The target is a bacterial G domain-containing protein.

Target sequence: MEENNSGASQNNLDEQPFTITVFGKTGTGKSTTLNALFGLSCKTDPSVACTIEPQIAHFEKGHHIEKPIRVVDMPGIGESIDADMQYLPYYEKWIPETHSLVWVTQADTRAYKRDEIFLNHLLPLLHPSLFFTVALNRIDHLGVDEGEKSFDITTKQPSQAQLQILPEKIDDVYRLFKGVLKTTVLFEKHQIVPYSAVHRWGLDTLKTTIFTRRETLC

Starting binder sequence: MKEKVVIIWPFSEEEGEKFLEDETGLSLLLYYLDEDLFEQFLKYVPEKYRERVKELYERLKKERER

Structure prediction before any mutation:
Amino acid sequence: MEENNSGASQNNLDEQPFTITVFGKTGTGKSTTLNALFGLSCKTDPSVACTIEPQIAHFEKGHHIEKPIRVVDMPGIGESIDADMQYLPYYEKWIPETHSLVWVTQADTRAYKRDEIFLNHLLPLLHPSLFFTVALNRIDHLGVDEGEKSFDITTKQPSQAQLQILPEKIDDVYRLFKGVLKTTVLFEKHQIVPYSAVHRWGLDTLKTTIFTRRETLC
Amino acid sequence: MKEKVVIIWPFSEEEGEKFLEDETGLSLLLYYLDEDLFEQFLKYVPEKYRERVKELYERLKKERER
């Protein structure tokens, strides 16, 4: 009996709606991503939902999800860590209740220093049951060599040249985020999902990954 | 302490079929899955797609291991 009792965080997670928290710097396409994945729109009061209250997403019948889905759009990751610390009470409220944390960032950069610094400050709040996804947006902007084709806006597909460089990009992102997360949460390469919110490519893979969670084997 | 990863299938029947027919998107998921995770994923794949998905996974696994 003692070995089968879960910790308080696991018991709390079992009692809560399936909770997805979403982080991302301004300009990474977080809003577009939330709209594309969950149908979040202007009809939900964006000023209230974005800063104070979680939004409830309901999927059509046929999904194998036993609980209502709660999507929390986390504020912050702005210009400085000091400015972002004003949001610490929101992080402390929602991260302990999180089943799946989605970190939205962008593929068309090599500058992840802000992500690295901010995630480092969040580490004490992360719990081992939480599943961590890097949502690597803007794959359509992933640069290719001169003369090679880029993203095909007609078919809404990455070019072969983009697909060929993608594993190296994923390796780079993996090394950075794994270097920060270390053993705090389970983090493997399949948890880095390239996509384009604007062109709605890769969203199914992202959706599959987001609805993954860790369970302790006791 | 051991941990396991649980995959929840978030698709309607129609959405799942579109995902499974998108070889590029499916390949991105499968390329990095180890065999244990792949077997868990396969439980959600409808019967008519299972052979093709297994063949794709084996091809991608060989590419990963080269």
């Amino acid at each position: 009996m003692e070995e089968n009792n879960s910790g308080a965080s696991q018991n709390n997670l079992d009692e809560q709606p399936f909770t997805i928290t979403v982080f991302g710097k301004t300009g990474t396409g977080k809003s577009t991503t939330l709209n594309a994945l969950f149908g979040l729109s202007c009809k939900t009061d964006p000023s209230v939902a974005c800063t104070i209250e979680p939004q409830i997403a309901h999927f059509e019948k046929g999904h194998h999800i036993e609980k209502p889905i709660r999507v929390v759009d986390m504020p912050g990751i702005g210009e400085s860590i000091d400015a972002d610390m004003q949001y610490l009470p929101y992080y402390e409220k929602w991260i302990p209740e999180t089943h799946s944390l989605v970190w939205v960032t962008q593929a068309d950069t090599r500058a992840y220093k802000r992500d690295e610094i901010f995630l480092n400050h969040l580490l004490p709040l992360l719990h081992p049951s939480l599943f961590f996804t890097v949502a690597l947006n803007r794959i359509d902007h992933l640069g290719v060599d001169e003369g090679e084709k880029s993203f095909d806006i007609t078919t809404k597909q990455p070019s072969q040249a983009q697909l060929q460089i993608l594993p190296e990009k994923i390796d780079d992102v993996y090394r950075l985020f794994k270097g920060v997360l270390k053993t705090t949460v389970l983090f493997e390469k399949h948890q880095i999902v390239p996509y384009s919110a604007v062109h709605r490519w890769g969203l199914d893979t992202l959706k599959t990954t987001i609805f993954t969670r860790r369970e302790t084997l006791c | 302490m051991k941990e396991k990863v649980v995959i929840i299938w978030p698709f309607s029947e129609e959405e799942g079929e579109k995902f499974l027919e998108d070889e590029t998107g499916l390949s991105l998921l499968l390329y990095y899955l180890d065999e244990d995770l792949f077997e868990q994923f396969l439980k959600y794949v409808p019967e008519k797609y299972r052979e093709r998905v297994k063949e794709l996974y084996e091809r991608l696994k060989k590419e990963r291991e080269r």

Every structure here, and every verdict on whether binding rises or falls, is computed rather than measured.

Predicted engagement of the target by the K4Y+F11N+Y32M design drops sharply. In the reference, for now the starting binder, F11 rests against target D204 and K207, and Y32 against target I170, K189 and H190. Losing both rings may outweigh the change at K4, whose hydrogen bond to target E215 uses only backbone atoms. The design has no reliable pose, so its new contacts are unknown.

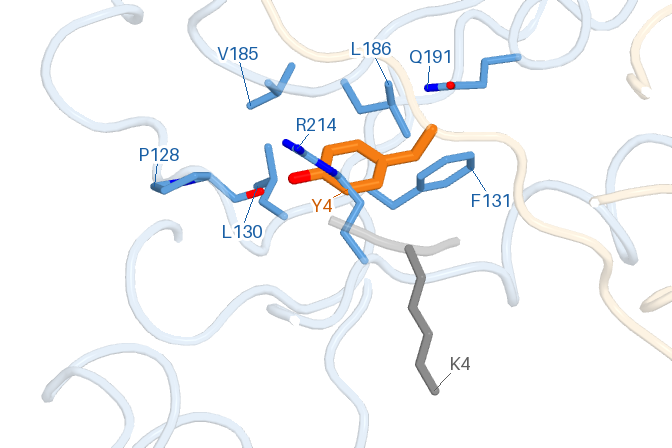
K4Y near target F131, L186 and R214, overlaid on the reference pose, with the old side chain gray, the new one orange and target residues blue. In every panel, a dashed line is a polar contact in that particular model; the text follows the consensus of the predictions, so the two can differ.

Given F11L+L28F, the design is expected to fall short of the reference in binding. Binder position 11 loses its ring, while L28, which lies on target P194 and W201, acquires one. Lost surface or crowding could be responsible, but the pose is too uncertain to say.

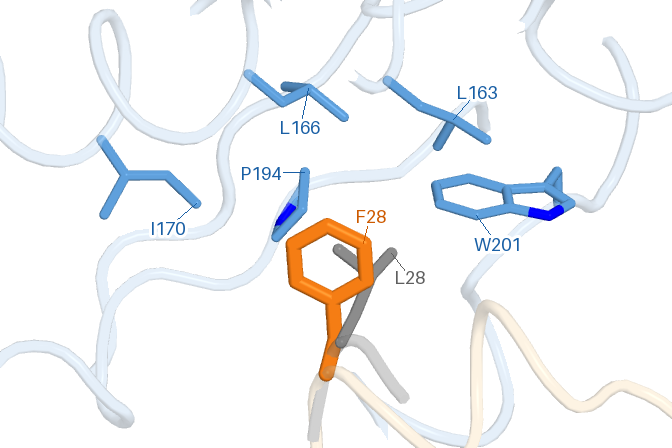
L28F beside target L166, P194 and W201.

The K2A+G25F+L37K design is a reject, predicted to bind far worse and without a dependable pose. Binder G25 brings its helix close enough to hydrogen-bond to target T205, probably leaving little room for a ring. L37K also puts a charge where leucine meets target H190, while K2's backbone bond to target L217 needs no particular side chain.

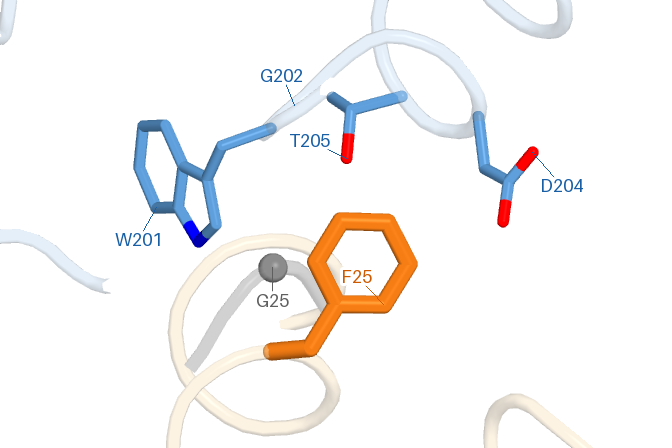
G25F near target W201 and T205, overlaid on the reference pose.

With V5K+L28Y, modelled engagement weakens greatly and the placement becomes uncertain. Binder V5 sits on a strand against target F131 and T212, where a charge may be unwelcome. Position 28 again receives a ring in an unsuccessful design, which suggests limited space without proving it.

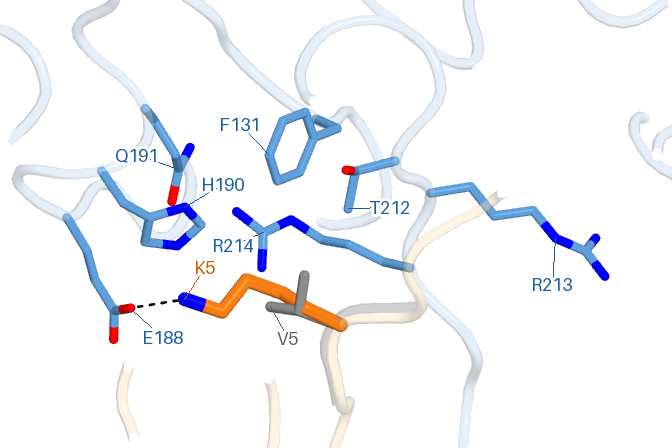
V5K among target F131, T212 and R214.

Given K2S+E3K+Y32S, binding is expected to fall far below the reference. Binder E3 forms a salt bridge with target R214 that lysine cannot make, and serine is too short to cover Y32's patch. With no trustworthy pose, these costs cannot be separated.

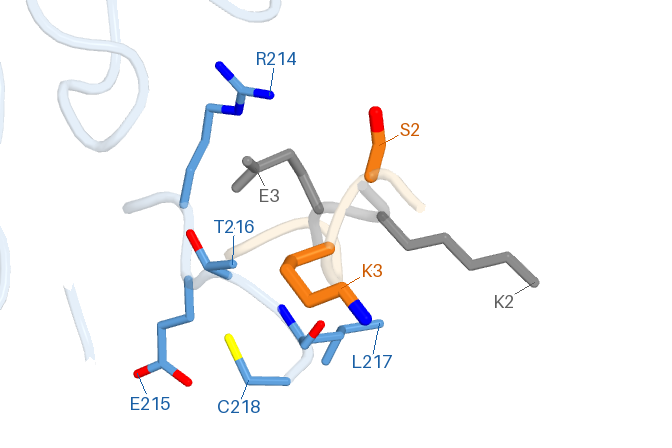
E3K and K2S near target R214 and L217, overlaid on the reference pose.

The P10N+D22T design is set aside, with much weaker predicted binding and no settled pose. Binder D22 has no lasting target contact, whereas P10 nestles against target K207, T208 and F211. Replacing that rigid, nonpolar ring is the likelier cause.

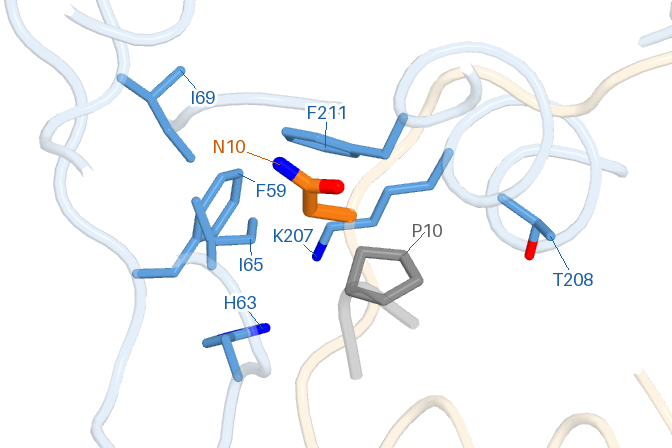
P10N near target K207, T208 and F211, overlaid on the reference pose.

Engagement by the V6K+Y32W+L37N design declines steeply in the prediction, which cannot place it with confidence. Binder V6 pairs its backbone with target R213, and lysine favors a strand less than valine does. Y32W and L37N both alter residues touching target H190, so keeping position 32 aromatic is not enough in this combination.

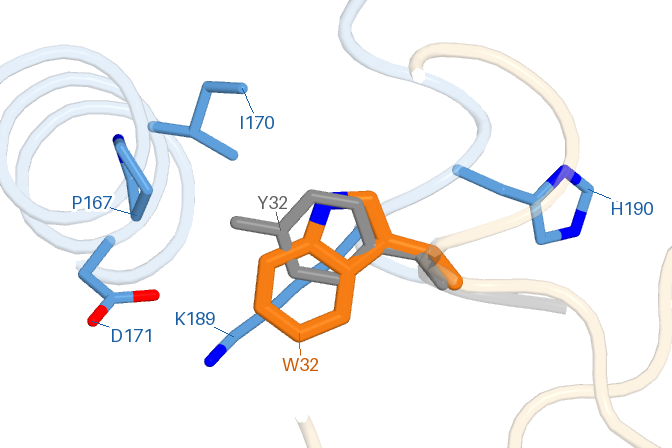
Y32W near target I170, K189 and H190, overlaid on the reference pose.

Given V5I+F11Y+L29V, the design is expected to trail the reference by a wide margin. The changes look mild: a larger side chain by target F131, a hydroxyl by target D204, and a shorter, less helix-friendly residue by target T205. No reliable pose emerges to explain the loss.

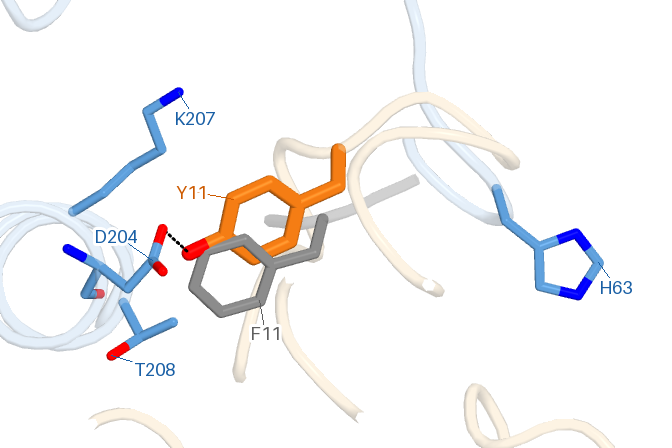
F11Y beside target D204 and K207.

The F11H+G25D design is discarded, as it is predicted to bind much worse and has no clear pose. Histidine offers target D204 and K207 a smaller, more polar ring. Aspartate adds bulk and charge at the binder's close approach to target T205, and either change could be costly.

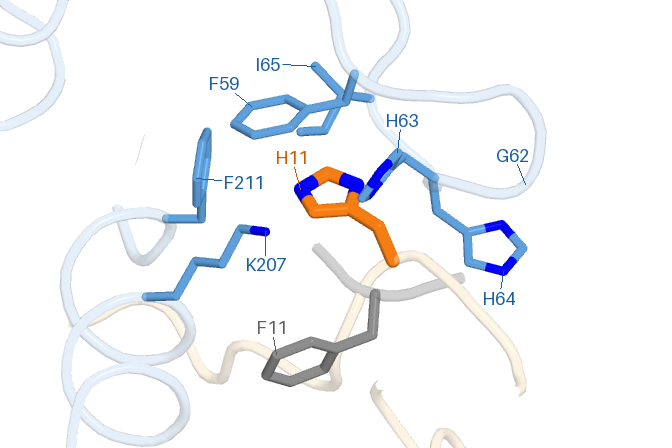
F11H near target H63 and K207, overlaid on the reference pose.

Predicted engagement by the L28V+L29F design strengthens greatly, and it becomes the reference. Binder V28 keeps target P194 and W201 and adds L166, while F29 extends from target T205 to T208. Shrinking one side chain while enlarging its neighbor plausibly fits the helix better to this surface, though neither is tested alone. Backbone hydrogen bonds also rearrange: binder I8 trades target F211 for T208, and binder G25 releases target T205.

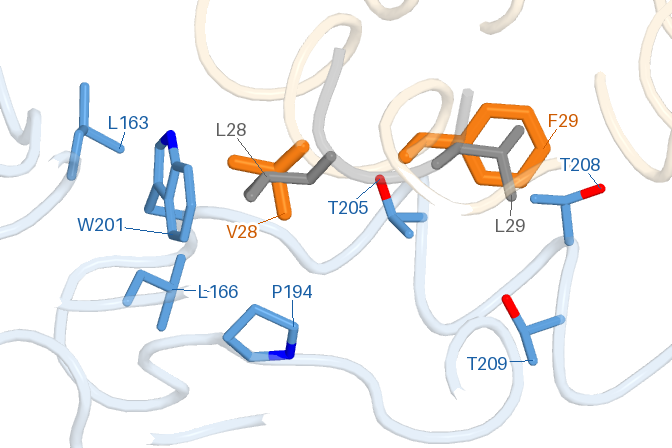
L28V and L29F among target L166, P194, W201, T205 and T208.

Given E3L+V5I+L60A, the design is expected to surpass the reference, and it takes that role. Binder L3 gives up the salt bridge to target R214 but packs against target P128, S129, R214 and T216. Where valine only grazes the surface, I5 settles onto target F131 and L186, and position 60 stays off the interface. Broader packing probably outweighs the lost charge pair, and V5I evidently need not be harmful.

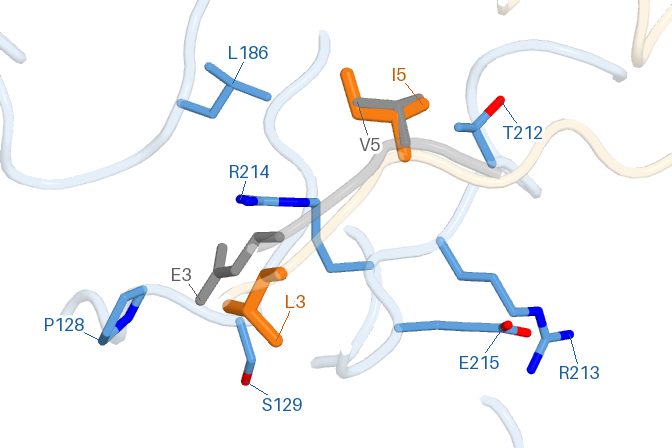
E3L and V5I among target P128, S129, L186 and R214.

The L3R+L33Y design is a keeper, predicted to bind better, and is the new reference. Binder R3 leaves leucine's patch to lie along target L186 and form a salt bridge with target E188, suiting its long chain and charged tip. Y33 touches target H190, as leucine does. The binder's strand also gains packing on target T208, T212 and R213 while releasing F131 and L217, so the salt bridge may be only part of the gain.

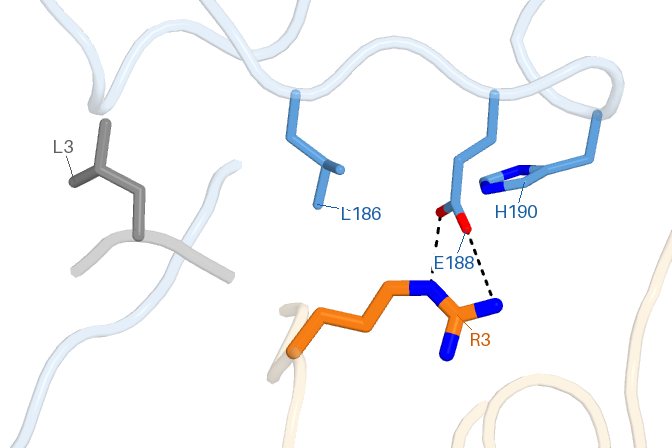
L3R beside target L186, E188 and H190, with the old binder overlaid on the new pose.

With I5D+F29Y, computed engagement wanes. Binder D5 keeps target T212 and gains both F131 and a salt bridge to R214, but binder R3 loses its bridge to target E188. Y29 touches the same target threonines as phenylalanine. Partly burying new polar groups may cost more than the added contacts repay.

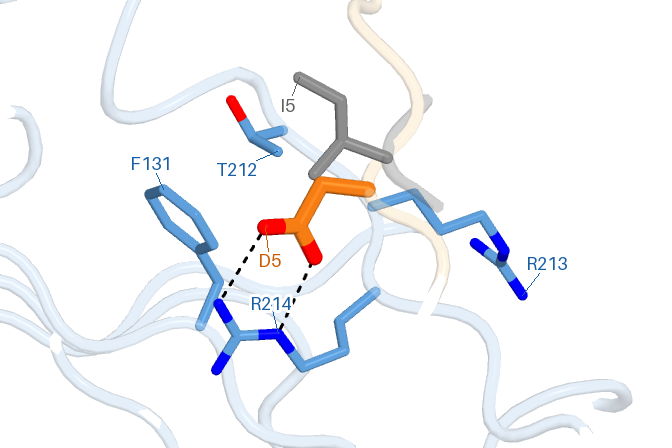
I5D among target F131, T212 and R214.

Given K4R+I8V+F11L, the design is expected to bind far less well than the reference. Binder I8 packs against target F18, I65 and F211 and again has its backbone bond to F211, but V8 loses all of these and touches only target R213. R4 keeps the backbone bond to target E215, and L11 keeps phenylalanine's partners. The vacated hydrophobic patch is the likeliest cause, although binder R3's salt bridge also disappears.

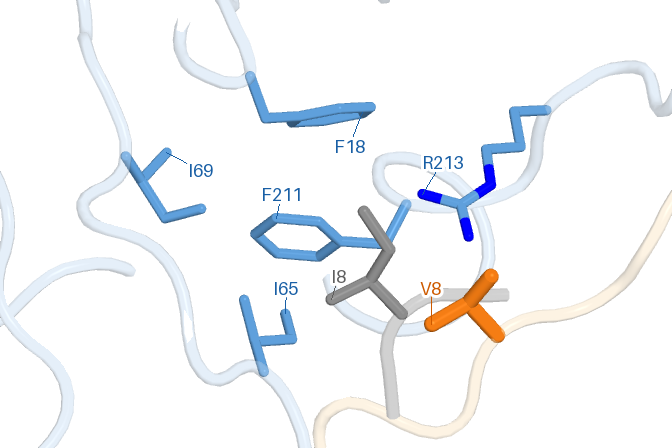
I8V near target F18, I65, F211 and R213.

The S12A+F19Q design is dropped, with far weaker predicted binding and an uncertain pose. Binder S12 touches target H63, and F19 lies across target D204 and T205. Glutamine might seem to suit those polar residues, but a flat ring may cover them better.

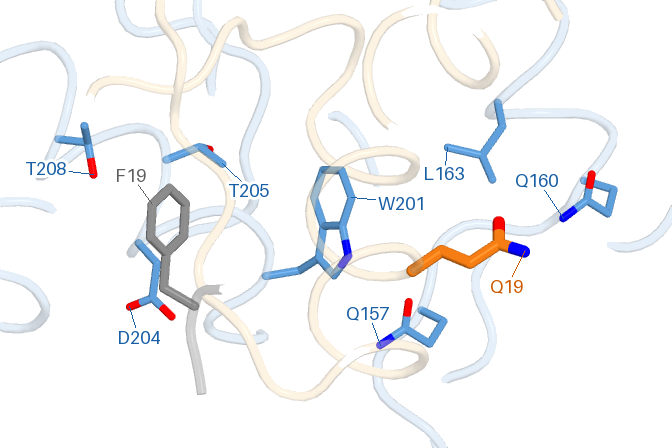
F19Q near target W201, D204 and T205, overlaid on the reference pose.

Modelled engagement by the E15S+Y33R+L37G design falls heavily, leaving no convincing pose. Binder E15 only brushes target H63, but Y33 and L37 both rest on target H190. Arginine and glycine probably undo that packing, and glycine may also loosen its helix.

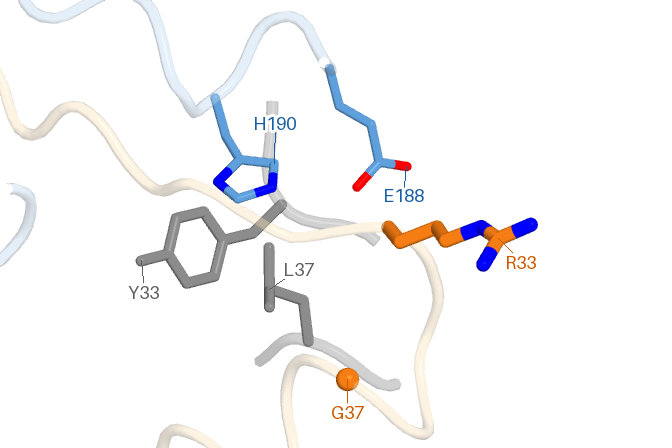
Y33R and L37G near target E188 and H190, overlaid on the reference pose.

Given F29W+Y31F, predicted binding lands far short of the reference. Binder W29 keeps target T205 and T208 and adds a hydrogen bond to T209, yet binder V28 loses target P194 and W201. Position 31 comes off target P167, and binder Y32 loses its hydrogen bond to that residue's backbone. The larger ring may prop the helix away, though the missing hydroxyl at position 31 could also matter.

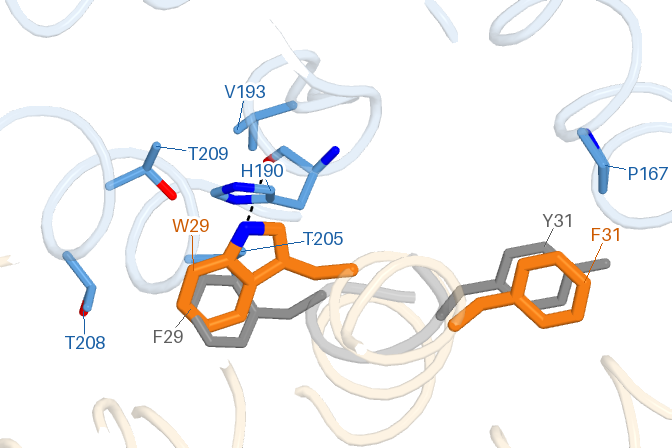
F29W and Y31F near target P167, T205, T208 and T209.

The V6L+P10A+S12N design is rejected, as it is expected to bind far worse. Binder L6 retains the backbone bond to target R213 but loses valine's packing on R213 and E215. The pose shifts, with A10 leaving target K207 and F211, and N12 moving from target H63 to hydrogen-bond with Q55. Losing proline may free the loop to slip.

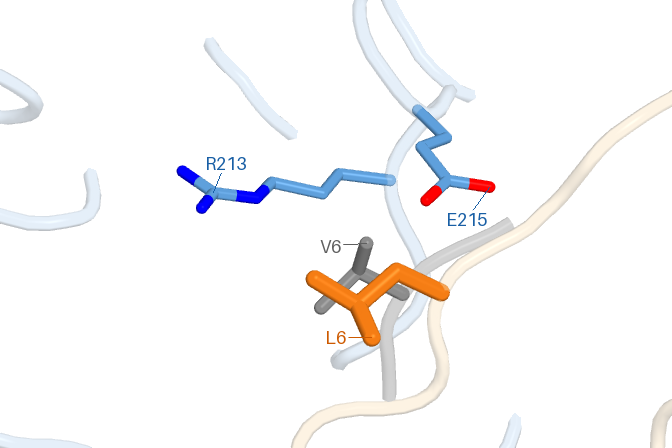
V6L beside target R213 and E215.

The best design overall is the one reached with L3R+L33Y, which differs from the start by E3R+V5I+L28V+L29F+L33Y+L60A. It has a confidently modelled interface and is predicted to bind far better than the starting binder.

Final binder sequence: MKRKIVIIWPFSEEEGEKFLEDETGLSVFLYYYDEDLFEQFLKYVPEKYRERVKELYERAKKERER

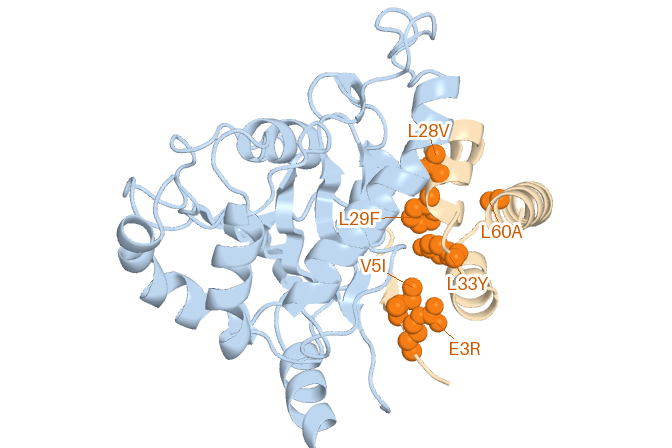
The final complex, with the target pale blue, the binder pale orange and side chains that differ from the start as orange spheres.

The predictions favor a binder whose backbone pairs with target F211, R213 and E215, with branched nonpolar side chains at positions 5 and 6, and isoleucine at 8 against target F18, I65 and F211. Arginine at binder position 3 suits target E188. They also favor keeping binder P10, F11 and F19 over the target stretch from D204 to F211.

On the binder's helix, the favored combination is glycine at 25, compact valine at 28 against target P194 and W201, and phenylalanine at 29 against target T205 and T208. Beyond it, binder Y31, Y32, Y33 and L37 cover the area around target P167 and H190.

Since every design changes several residues, these preferences are inferences. The predictions argue against rings at binder positions 25 and 28, charges at 5, shortening 8, replacing P10 or F11, and enlarging F29. An added salt bridge or hydrogen bond is no guarantee of better predicted binding when contacts elsewhere are lost.